Q: A lone tyrosine sits among glutamates and arginines on a helical surface of the archaeal DNA-binding protein BAJALOKI3v1_770013. What does a nanobody need to bind there?

Target sequence: MSDEEQLEELRQKKLEQLKQQAMQNQMAEEQQQAFEEQKYQIMRKILSPKGRQRLENIRMVKPQFAQQIELQLIQLYRAGRIRGEMSDREFKKLLQKITDSNKKKDFRIKKL

Starting nanobody: QVQLQESGGGLVQPGGSLRLSCAASGFTFKNYNMSWVRQAPGEGREWVSSIRPRSGSTYYADSVKGRFTIARDNVKNTLYLLMDSLKSDDTAVYYCARQSLANGVWTSWGQGTQVTVSS

A model of the two together, with the target as the first chain:
Amino acid sequence: MSDEEQLEELRQKKLEQLKQQAMQNQMAEEQQQAFEEQKYQIMRKILSPKGRQRLENIRMVKPQFAQQIELQLIQLYRAGRIRGEMSDREFKKLLQKITDSNKKKDFRIKKL
Amino acid sequence: QVQLQESGGGLVQPGGSLRLSCAASGFTFKNYNMSWVRQAPGEGREWVSSIRPRSGSTYYADSVKGRFTIARDNVKNTLYLLMDSLKSDDTAVYYCARQSLANGVWTSWGQGTQVTVSS
């Protein structure tokens, strides 16, 4: 096998490795999309239509904050602290409590 | 590779209607949150509407609620925006965008379609 043939085999192996890595990254993204949608189906059970619109407005501006809200709602739901569908008024009160907690965290990491 | 192609824009009078379409390819369309985003001359991009994966819930900016309807056809891999009661403030280039919920960004954009509302 010539040196040129060996170099070409190494290039092809590297390309295949990069393609496999890209495919694995795409599969992980697809799994994350499905997981996020499953969480949202839970949100449909515990938030009113107006509450879900409010959550989606938050997601468009602050997606990490929207994820924090979802996790807190799921924890309350699992703990039995949410009975049926939460009204938008109740959801607004919860948002205020989370926002107040985030201000303390932002202050501690100096992001005001 | 991800491709998004918008169509259906045009010139329309105030109070008129338009139907925008976005043909999607290169990804599993039904698994992604899809959005319409618009940009008026000299302005930043403004979110208009989103639809969640599969036959998911729809969401609208306050400025378009009750006038616009987002829809998706997961068999044809096509996103739609039905625009009614158009106003001059709706004049913009309208973009179809794919959103990754993992990091919250619009990861792919179309080239846009011009909507002009004038008397």

A: Comparing variants gives some clues. All structures and binding effects here are predicted, not measured. Each design is judged against the template, the best so far, and numbering is sequential along each chain.

Q: What do N31Y, R52V and Q99Y do together?

A: In the binder, CDR1's Asn31 hydrogen-bonds to target Glu30, and CDR3's Gln99 touches target Met60. CDR2's Arg52 forms salt bridges with target Glu37 and Glu56 and lies against that tyrosine, Tyr40. By the model, this design is less likely to bind. No reliable pose emerges; the lost bridges may matter, but no change is isolated.

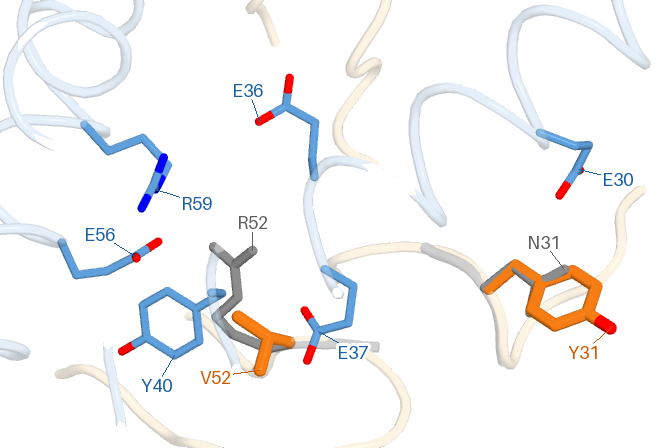
R52V and N31Y are overlaid on the template's pose near target Glu30, Glu37 and Tyr40, with old side chains gray, new ones orange and target residues blue. In every panel, a dashed line is a polar contact in that particular model; the discussion ignores those that don't recur across predictions.

Q: And P53A?

A: Binder Pro53, in CDR2, rests against target Glu37. Alanine makes binding less likely in the model, and the placement is uncertain. Proline's rigid ring may help shape the loop.

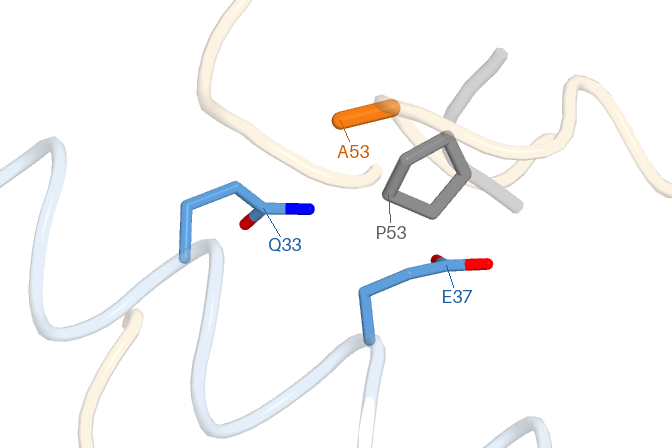
P53A is shown beside target Gln33 and Glu37.

Q: What about R52M, L101S and G104M?

A: Besides the salt-bridging arginine, these replace two CDR3 residues. Leu101 touches target Glu36 and hydrogen-bonds through its backbone to target Gln33, while Gly104 grazes target Pro63. The model rates the design less likely to bind and cannot place it confidently, so the cause is unresolved.

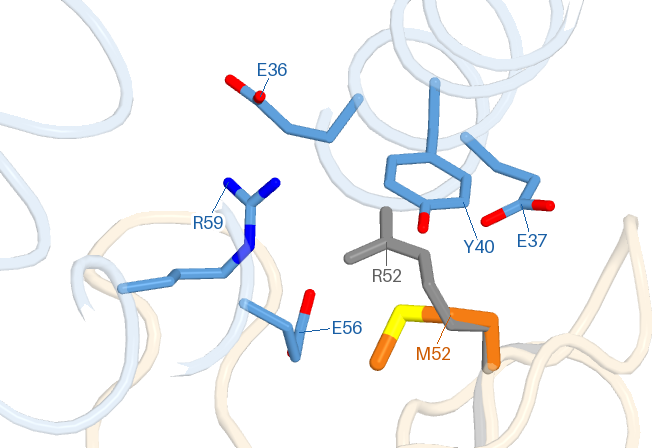
R52M is overlaid on the template's pose near target Glu37, Tyr40 and Glu56.

Q: What does R52E do alone?

A: It reverses the charge that pairs with target Glu37 and Glu56. Binding is predicted to be less likely. There is no dependable pose, though in this template's orientation those two acids would plausibly repel a glutamate.

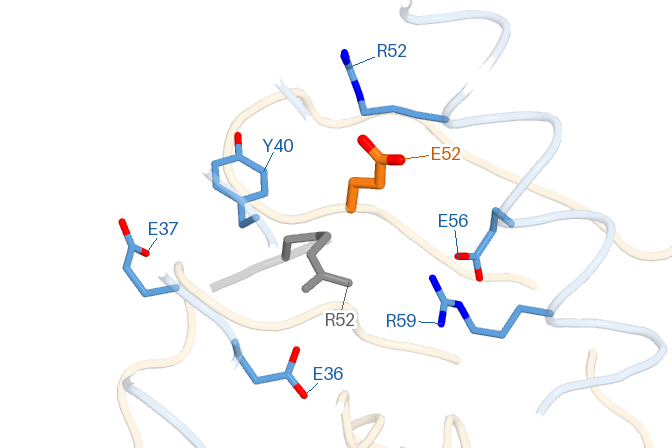
R52E appears with target Glu37, Tyr40, Glu56 and Arg59.

Q: How does A102I fare?

A: Binder Ala102, in CDR3, sits against target Gln32. With isoleucine, the model finds binding less likely and the pose unclear. A branched side chain may be too bulky here.

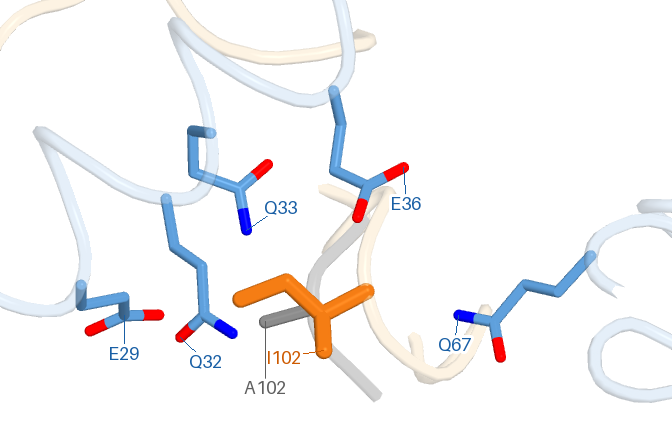
A102I is drawn near target Gln32 and Gln33.

Q: And N33W?

A: Binder Asn33, in CDR1, has no consistent target contact. This design is also less likely to bind, by the model. No trustworthy contacts explain it, although tryptophan could crowd the neighboring loops.

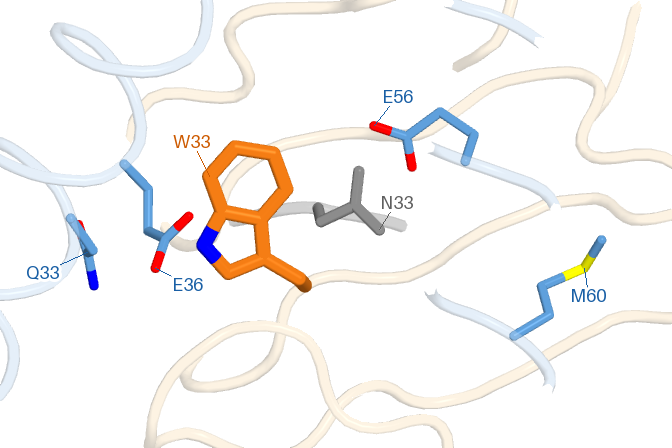
N33W is shown with target Gln33, Glu36, Glu56 and Met60.

Q: What happens with L101V?

A: This shortens the binder leucine that meets target Gln33 and Glu36. The predicted likelihood of binding falls, leaving the starting nanobody as the template. The pose is unresolved, but valine may be too short to reach Glu36.

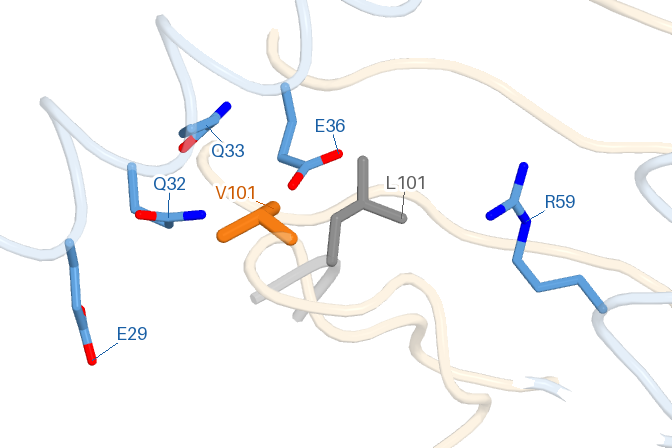
L101V appears beside target Gln32, Gln33 and Glu36.

Q: What about Y59L?

A: Binder Tyr59, in CDR2, hydrogen-bonds to target Tyr40 and lies against it and the target's Arg52, Gln53 and Glu56. By the model, the leucine design is far more likely to bind, and it becomes the template.

Leu59 nestles against target Pro49, Arg52 and Gln53, and the pose shifts. Framework Val37 now reaches target Met60. The binder's Arg52 loses its bridge to target Glu56 but escapes the like charge of target Arg59. A smaller nonpolar side chain probably lets the nanobody seat itself better.

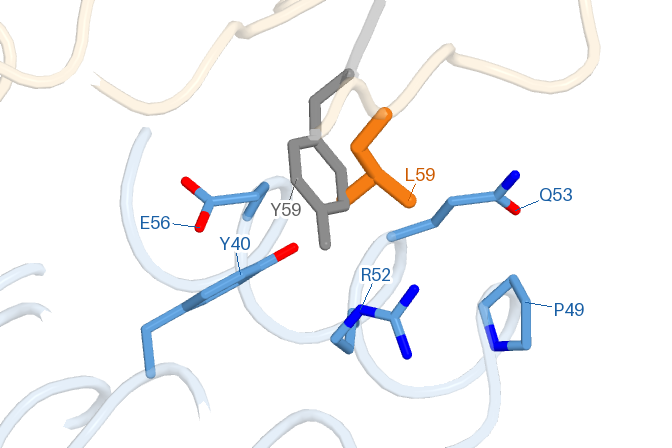
Y59L is shown among target Tyr40, Pro49, Arg52 and Gln53.

Q: What do N31F, R52E and T107E do?

A: In this template, binder Asn31 hydrogen-bonds to target Glu29 and touches target Gln33. Binder Arg52 pairs with target Glu37 and touches Tyr40, while CDR3's Thr107 has no stable contact. Binding becomes more likely in the model, so all three changes enter the template.

Phe31 lies across target Glu29, Glu30 and Gln33. Glu52 keeps the Tyr40 contact and forms a salt bridge with target Arg44, despite sitting near Glu37. Binder Asn33 and Pro53 also close onto Tyr40, while Glu107 finds no steady partner. The shifted pose may explain why R52E suits this design after hurting the starting one, but its contribution cannot be separated from the others.

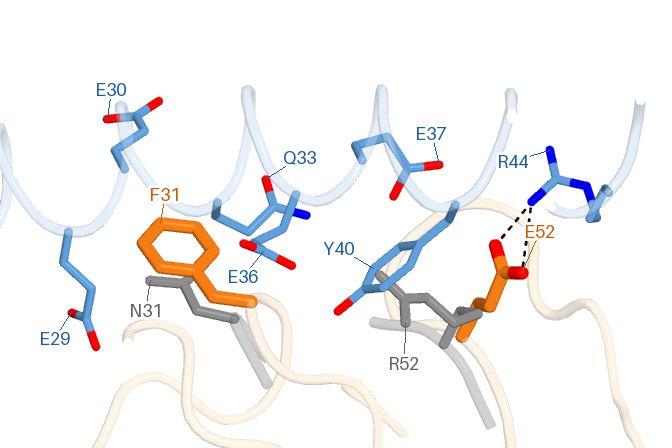
R52E and N31F appear with target Glu29, Glu30, Gln33, Tyr40 and Arg44.

Q: And E52F, S55H and L101N?

A: Binder Glu52 bridges to target Arg44, and CDR2's Ser55 skims target Glu37 and Arg44. Binder Leu101 now touches target Gln32 and Glu36, with a backbone hydrogen bond to Gln32. The model makes this design far less likely to bind.

Phe52 keeps only target Tyr40, His55 brushes target Glu37, and Asn101 meets target Gln32 and Gln33 but not Glu36. Other binder contacts with Tyr40 and Met60 disappear. Losing both the bridge and this packing probably contributes.

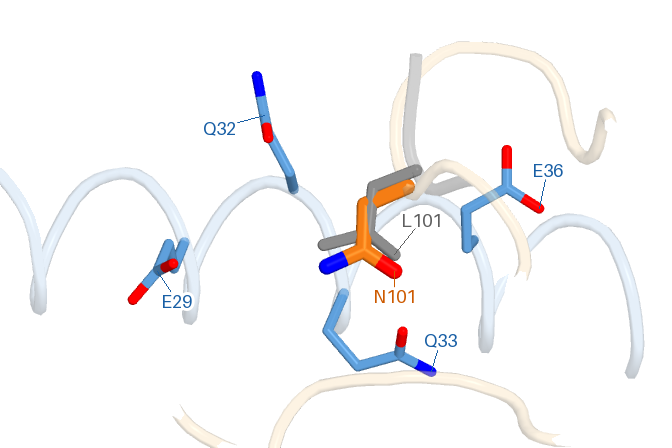
L101N is drawn beside target Gln32, Gln33 and Glu36.

Q: How about L101K?

A: It replaces the same leucine against target Gln32 and Glu36. The design is about as likely to bind, by the model, and the template stays. Lys101 keeps the Glu36 contact and hydrogen-bonds to target Gln33, while binder Tyr32 loses its hydrogen bond to target Glu29. Lysine's long carbon chain may stand in for leucine.

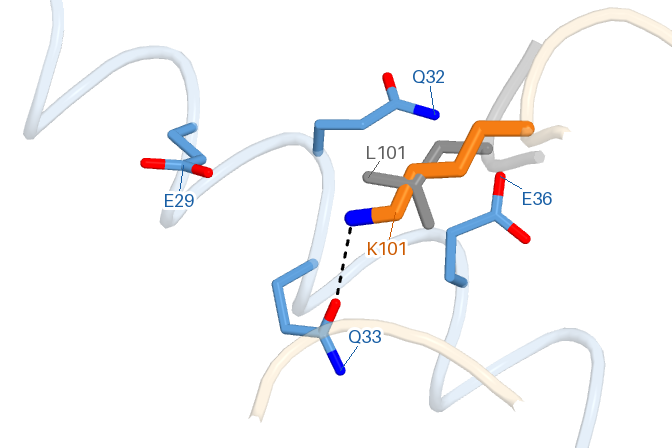
L101K is shown near target Glu29, Gln33 and Glu36.

Q: What comes of N33D, S57D and L101T?

A: Binder Asn33 touches target Tyr40, CDR2's Ser57 grazes target Arg44, and Leu101 meets target Gln32 and Glu36. Binding is far less likely in the prediction, with no clear pose. Extra acids near an acidic surface, or the shorter residue at 101, could be responsible.

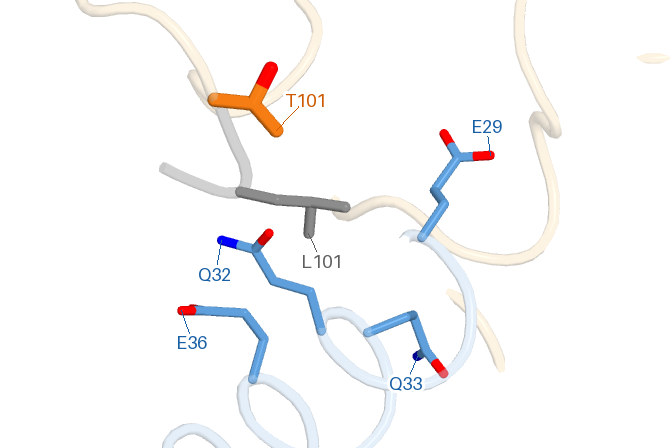
L101T is overlaid on the template's pose near target Gln32 and Glu36.

Q: What does E52Y do?

A: Binder Glu52 lies against target Tyr40 and pairs with target Arg44. Tyrosine leaves the design far less likely to bind, by the model. It still touches Tyr40, but the salt bridge goes, and binder Asn33 and Pro53 lose their Tyr40 contacts. New backbone hydrogen bonds from CDR2 to target Glu37 apparently cannot compensate.

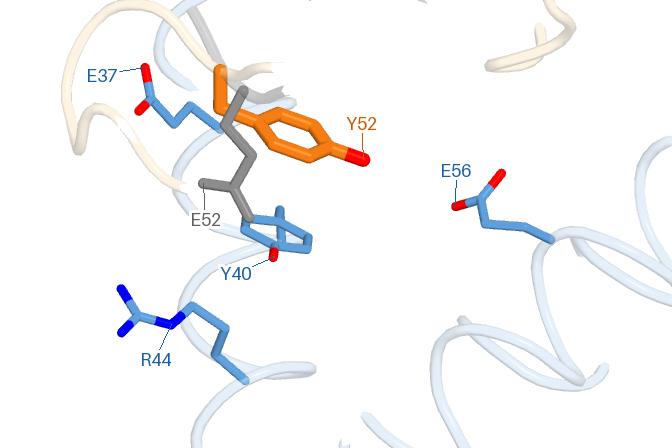
E52Y appears with target Glu37, Tyr40 and Arg44.

Q: And N33Y, S55W and G104I?

A: Binder Asn33 rests on target Tyr40, Ser55 just reaches target Glu37 and Arg44, and Gly104 skims target Arg59. The model judges binding far less likely and offers no reliable placement. Three larger side chains may overcrowd the interface, though none can be singled out.

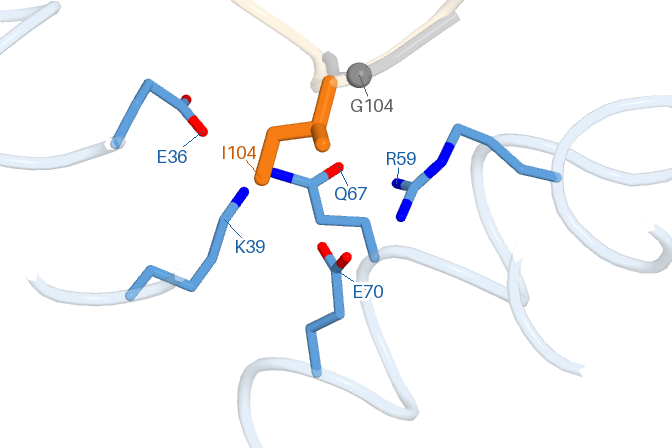
G104I is shown near target Glu36, Arg59 and Gln67.

Q: What about R54S?

A: Binder Arg54, in CDR2, leans on target Glu37. The modelled likelihood of binding is essentially unchanged, so the template keeps arginine. Ser54 hydrogen-bonds to Glu37, perhaps trading one modest contact for another.

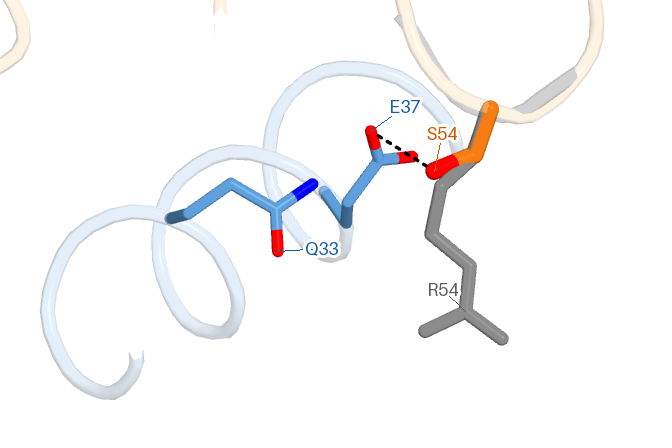
R54S is drawn beside target Gln33 and Glu37.

Q: And E52V?

A: This removes the binder glutamate that meets target Tyr40 and Arg44. By the model, the design is far less likely to bind. Its pose is uncertain, but valine, like tyrosine and phenylalanine, cannot form a salt bridge, which suggests the charge matters in this template.

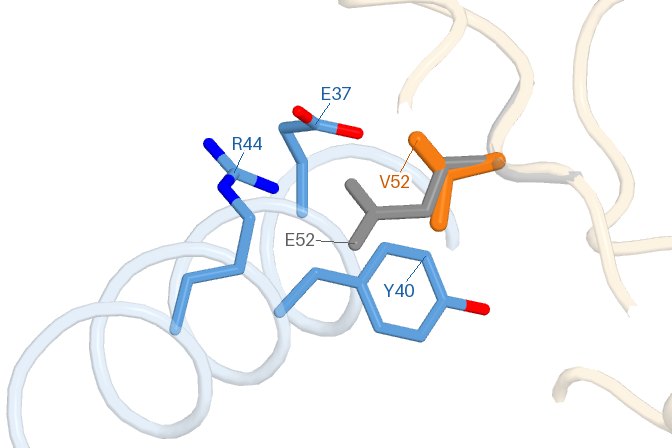
E52V is overlaid on the template's pose near target Glu37, Tyr40 and Arg44.

Q: Which design ranks highest overall?

A: The one carrying N31F, R52E, Y59L and T107E. By the model, it is far more likely to bind than the starting nanobody, and its interface is confidently predicted.

Its sequence: QVQLQESGGGLVQPGGSLRLSCAASGFTFKFYNMSWVRQAPGEGREWVSSIEPRSGSTLYADSVKGRFTIARDNVKNTLYLLMDSLKSDDTAVYYCARQSLANGVWESWGQGTQVTVSS

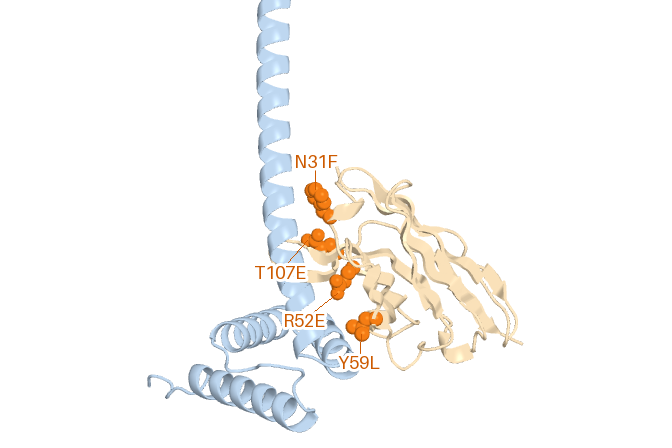
The whole complex shows the target in pale blue and the binder in pale orange, with side chains that differ from the start as orange spheres.

Q: So what does this target want from a binder?

A: The predictions most clearly favor leucine over tyrosine at binder position 59, against target Pro49, Arg52 and Gln53. With that in place, they favor glutamate at 52, pairing with target Arg44 while binder Asn33 and Pro53 flank target Tyr40. Position 101 appears to need the reach of leucine or lysine to meet target Glu36. Binder Phe31 fits over target Glu29, Glu30 and Gln33, though its own benefit is not isolated.

The framework also carries the modelled interface: Val37 and Trp47 cover target Met60, and Asp62 pairs with target Lys50.

The predictions disfavor uncharged replacements at binder position 52, short side chains at 101 and bulky rings at 33. In the starting nanobody, they also disfavor alanine at 53 and isoleucine at 102.